Scientist: The target is a DUF930 domain-containing protein from Hyphomicrobiales.

Target sequence: MLKLSPETRLEQRCDARAMGAVGREHKGYKPDEFVAYAFADPVIRGSQIKAPGGAIRSGGKWYRLSYVCETSPDGLDVKSFAYQLGTEVPRSEWDEHYLVPR

Starting minibinder: VLSIELGGYRFFLEPRGDGTVVLRFVPSSASSSSSSSAREIVFDEDIQKQIAEIPDKKLRRLVRQAFSFLFQRELRRL

Backbone model:
Amino acid sequence: MLKLSPETRLEQRCDARAMGAVGREHKGYKPDEFVAYAFADPVIRGSQIKAPGGAIRSGGKWYRLSYVCETSPDGLDVKSFAYQLGTEVPRSEWDEHYLVPR
Amino acid sequence: VLSIELGGYRFFLEPRGDGTVVLRFVPSSASSSSSSSAREIVFDEDIQKQIAEIPDKKLRRLVRQAFSFLFQRELRRL
């Protein structure tokens, strides 16, 4: 394991869970990128992260995604995860929010 | 070494020999500003402090997004 802070591990683990959850629960979605900082900064309290302004890419399109995620204290095991998949982000807004086309 | 171009910068993700992870970045016009303009953020236990020391709010967000993109891509390659 690389030397990462517990907060960095928490963020990375929860972001990965978001991609997995969307892929499992939404037919036709194959998420390949996620950013938690696109529309608002996430808020971290202890082992919980709330990401109200995230974005997820699937099929060459970006969609809004918010989540709440809690891990074990070391940031390795997700204990709870809930998300809301939102609307497609218009392509004209991608540059402003640093959403890569691929 | 993975890299991505984002927000007018090119970012590189580098693991170091001591196990730390470094995000290096230069302006996309680096050919005119070369390696002398390169900047580094070390993603370790002091990440919050290092990010807070960046005065530009847009650059702070950009650094976090670039790290997220590159680290997730690195994990996927394994």

Colleague: All structures and binding effects here are computed rather than measured, so treat them as plausible estimates.

Scientist: What does I47L do in the binder's first helix?

Colleague: It comes out ahead in the prediction and becomes the working design. Isoleucine grazes target S5 and T8, while leucine grazes only T8. Such faint contacts don't explain the gain.

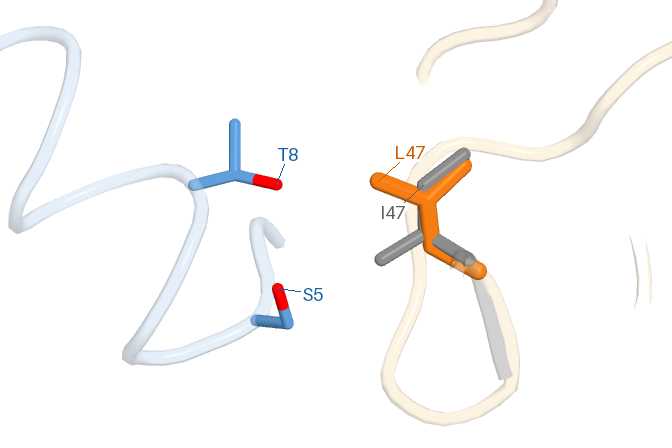
I47L beside target S5 and T8, with the old side chain gray, the new one orange and target residues blue. Throughout, dashed lines are the polar contacts of just the one model drawn; the description keeps to bonds found in a majority of the models.

Scientist: What about E45H in a loop, with R64I in the second helix?

Colleague: Computed binding drops sharply, so neither is kept. Binder E45 brushes target S5, and R64 rests against target Y37. The candidate has no reliable pose. Isoleucine may lack arginine's reach to that ring, but either substitution could be responsible.

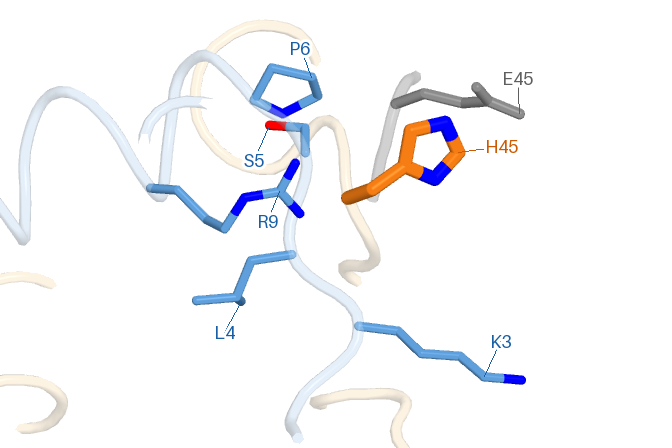
E45H laid onto the earlier design's pose, near target K3, L4, S5, P6 and R9.

Scientist: And Q65E, in the second helix?

Colleague: It falls far behind in the prediction and is dropped. Binder Q65 lies against target V35 and hydrogen-bonds to the backbone of H97 and Y98. The candidate can't be placed confidently, but glutamate cannot donate hydrogen bonds, and its charge probably sits poorly beside backbone carbonyls.

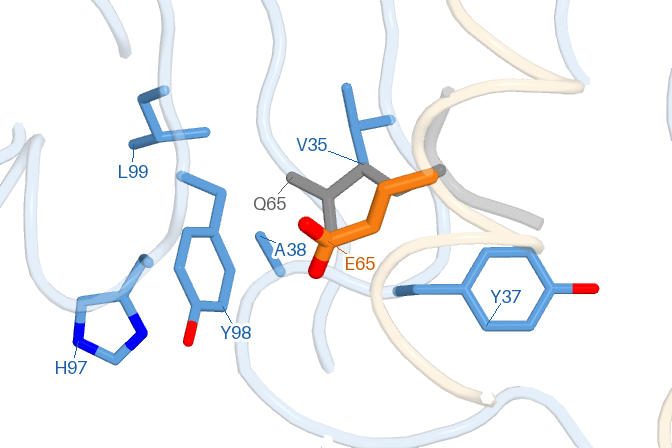
Q65E laid onto the earlier design's pose, near target V35, Y37, H97 and Y98.

Scientist: How does D18W in a loop fare with F67M in the second helix?

Colleague: The pair is predicted to impair binding and is set aside. Binder D18 makes a backbone hydrogen bond with target K3, and F67 leans on target T8 and Q12. Without a trustworthy new pose, I can't say which contact suffers.

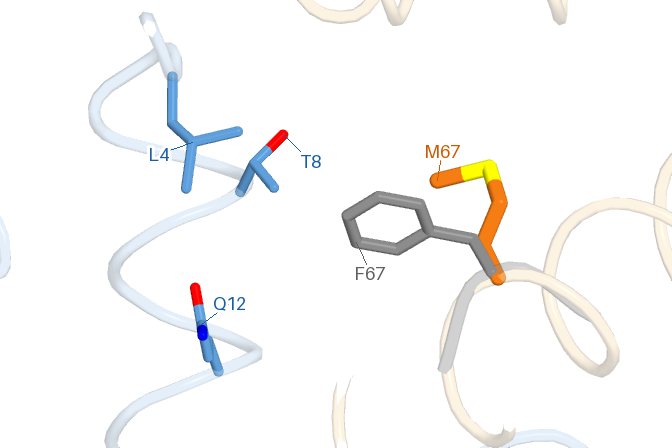
F67M with target L4, T8 and Q12.

Scientist: What happens with F69Y, on the same helix?

Colleague: The modelled interface improves, and Y69 joins the working design. The ring still sits against target E33, V35, W62 and V100, while the added hydroxyl hydrogen-bonds to the backbone of Y98 and V100. The benefit probably comes from satisfying those polar groups without sacrificing packing. Binder R64 also gains a hydrogen bond to target Y37.

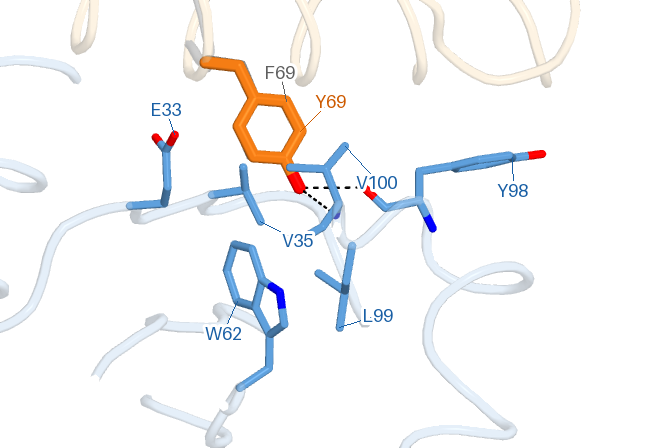
F69Y among target E33, V35, W62, Y98 and V100.

Scientist: Suppose that helix takes Q65L and F71H.

Colleague: Computed binding is about level, so the working design stays. L65 gives up glutamine's backbone hydrogen bonds but lies against target V35, Y37 and Y98. H71 loses phenylalanine's contacts with target L2 and L4 and adds a hydrogen bond to Q12, while binder P15 now meets L2. The effects may offset each other, though position 65 seems to tolerate a neutral replacement better than an acidic one.

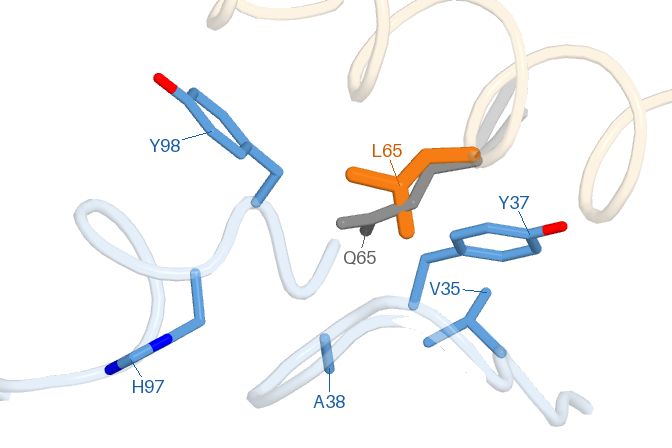
Q65L beside target V35, Y37, A38, H97 and Y98.

Scientist: What about L6Q in the first strand, with D18S?

Colleague: The modelled interface deteriorates badly, and both are discarded. Binder L6 skims target Y98 and V100, whereas Q6 presses a polar amide against Y98. S18 loses the backbone hydrogen bond to target K3. Binder K58 also leaves Y98, although Q48 and R61 gain contact with target E7 and Y37, respectively. Either substitution could carry the cost.

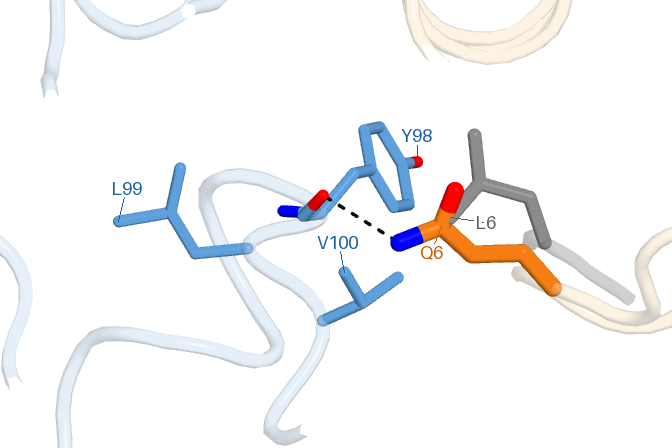
L6Q near target Y98, L99 and V100.

Scientist: And F43R in a loop, with Q48A in the first helix?

Colleague: Computed binding goes down steeply, so neither stays. Binder F43 lightly touches target K3, L4, S5 and T8, and Q48 grazes target E7. Neither replacement holds a contact. Binder V21 also loses target L4, and F67 loses target Q12, suggesting that this whole edge loosens.

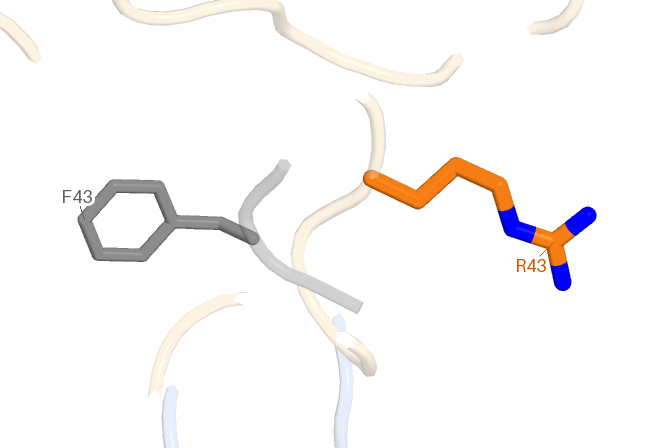
F43R with the old binder laid onto the new pose and no target residue close enough to draw.

Scientist: What does the loop substitution D44G do?

Colleague: It makes little difference to predicted binding and isn't adopted. Aspartate brushes target S5. Glycine brushes K3 and L4 as well, but none of these contacts is substantial.

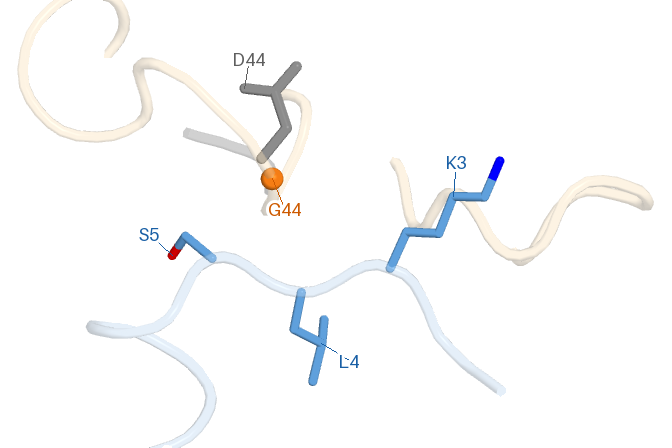
D44G beside target K3, L4 and S5.

Scientist: How about S36P in a loop, with L62M in the second helix?

Colleague: Computed binding goes up, and both enter the working design. Position 36 has no lasting target contact either way, and M62 rests on target Y98 as leucine does. Binder I4 gains contact with target V100, and Q65 hydrogen-bonds to the backbone of target A38, while binder K58 leaves Y98. Flexible methionine may fit the ring better, or proline may stiffen the loop, but this candidate can't separate them.

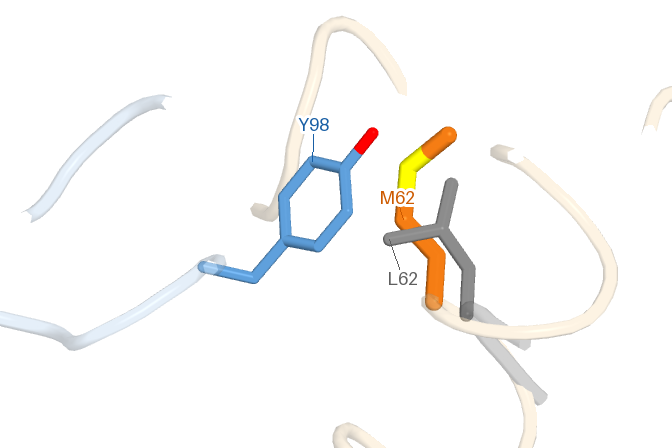
L62M beside target Y98.

Scientist: What does D44G do on this background?

Colleague: The prediction is essentially unchanged, so D44 stays. Glycine again extends a glancing contact with target S5 to K3 and L4, with no evident benefit.

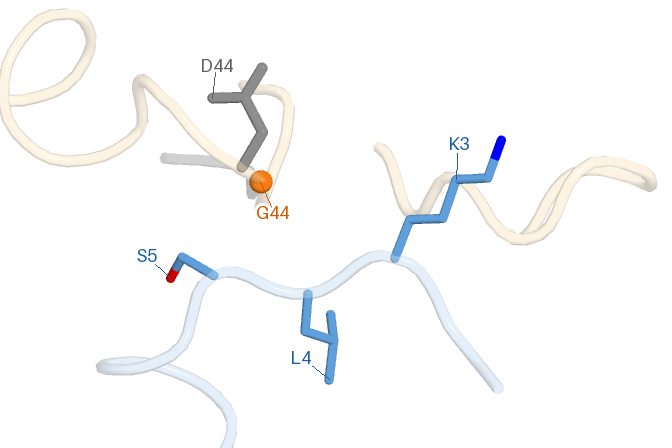
D44G near target K3, L4 and S5.

Scientist: And G7W, in the loop after the first strand?

Colleague: It is predicted to impair binding severely and is left out. Tryptophan lies against target Y98, which glycine only grazes. Binder L6, F43 and Q48 gain contacts, but I4 loses target V100 and Q72 loses target M19. The bulky ring may shift the binder, or the loop may need glycine's backbone freedom.

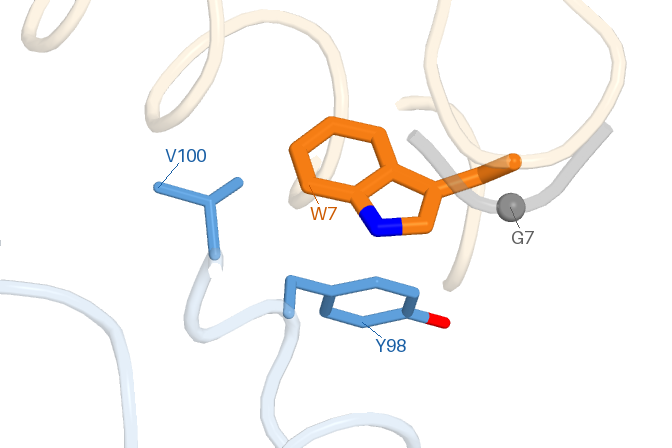
G7W with target Y98 and V100.

Scientist: What about I4F and V21F, in the first and third strands?

Colleague: That candidate comes out far behind in the prediction and is dropped. F4 still meets target V100, and F21 still meets target L2 and L4. However, binder D18 loses its hydrogen bond to target K3, while R61 and Q72 lose their packing on target Y98 and M19. One or both rings may wedge the surfaces apart.

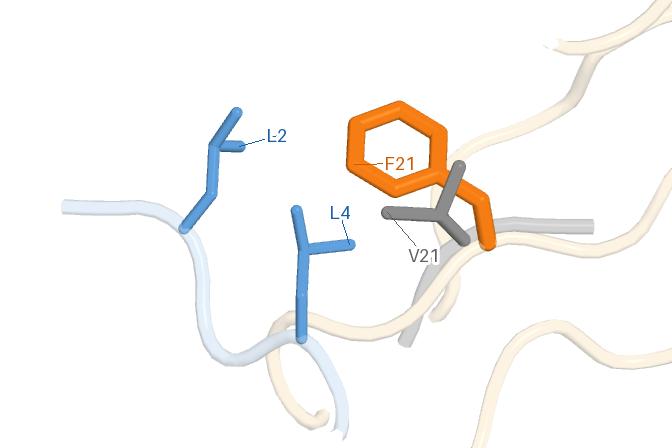
V21F beside target L2 and L4.

Scientist: How does the loop substitution A30E fare?

Colleague: Computed binding holds steady, and the working design is unchanged. Neither alanine nor glutamate makes a consistent target contact there.

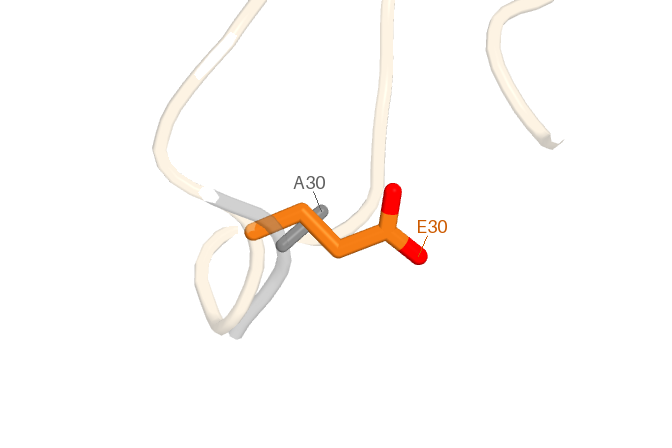
A30E, with no target residue close enough to draw.

Scientist: What happens with Y69F?

Colleague: The modelled interface deteriorates, so tyrosine stays. Phenylalanine keeps the packing on target E33, V35, W62 and V100 but loses the hydrogen bonds to the backbone of Y98 and V100. This reversal supports the hydroxyl as the useful feature.

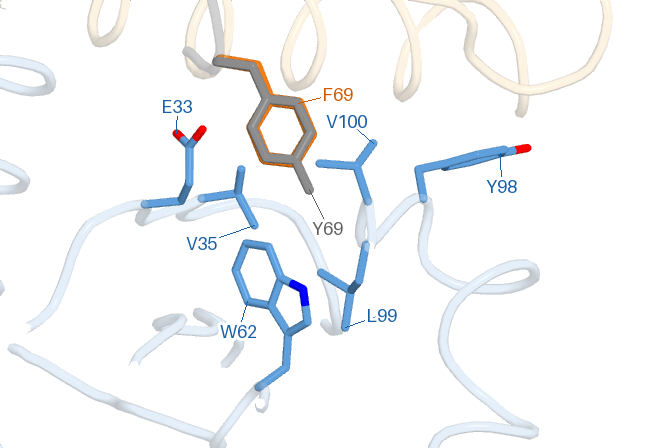
Y69F among target E33, V35, W62, Y98 and V100.

Scientist: And D44G together with E74Y in the second helix?

Colleague: The pair is predicted to improve binding, and both are kept. G44 again skims target K3, L4 and S5. Y74 just reaches target L2, whereas glutamate has no stable contact. Binder S68 gains a hydrogen bond to target E11, and Q72 leaves target M19. Since D44G alone changes little, E74Y probably drives the gain, perhaps with glycine's help. An aromatic ring may suit the nonpolar L2 better than a carboxylate, though so light a touch is a thin explanation.

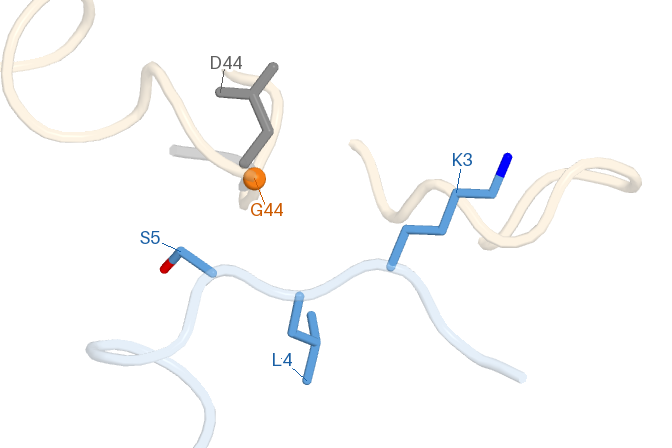
D44G with target K3, L4 and S5.

Scientist: Which design is best overall?

Colleague: The one carrying S36P, D44G, I47L, L62M, F69Y and E74Y. It is far ahead of the start in predicted binding, with a confidently modelled interface.

Its sequence is: VLSIELGGYRFFLEPRGDGTVVLRFVPSSASSSSSPSAREIVFGEDLQKQIAEIPDKKLRRMVRQAFSYLFQRYLRRL

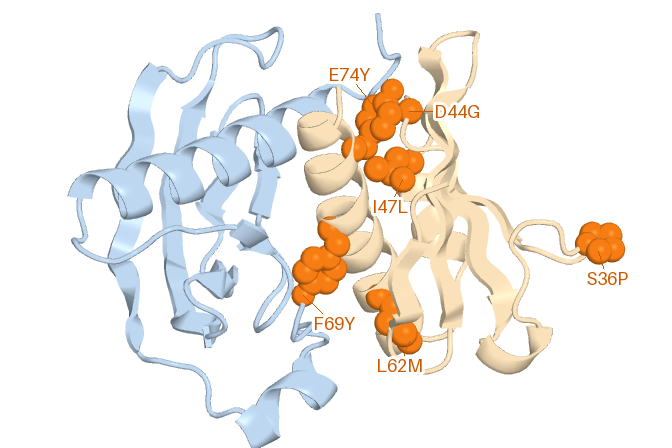
The whole final complex, with the target pale blue, the binder pale orange and side chains that differ from the start as orange spheres.

Scientist: So what does this target want from a binder?

Colleague: The predictions favor an interface carried by the binder's second helix. The clearest preference is tyrosine at 69, combining ring packing with hydrogen bonds to the target backbone. Neutral Q65 also bonds to that backbone, and M62 rests on target Y98. Binder R61 and R64 engage target Y37, with salt bridges from R61 to target D41 and from R73 and R76 to target E33. Binder F67 and F71 cover the patch formed by target L2, L4, T8 and Q12.

Outside that helix, the predictions favor keeping aliphatic side chains at binder 4, 6 and 21, glycine at 7, and the backbone hydrogen bonds from D18 and G19 to target K3. They argue against glutamate at 65, tryptophan at 7 and removing the hydroxyl at 69. More tentatively, because the substitutions come in pairs, they disfavor enlarging 4 and 21, making 6 polar, or replacing D18, F43, Q48, R64 or F67.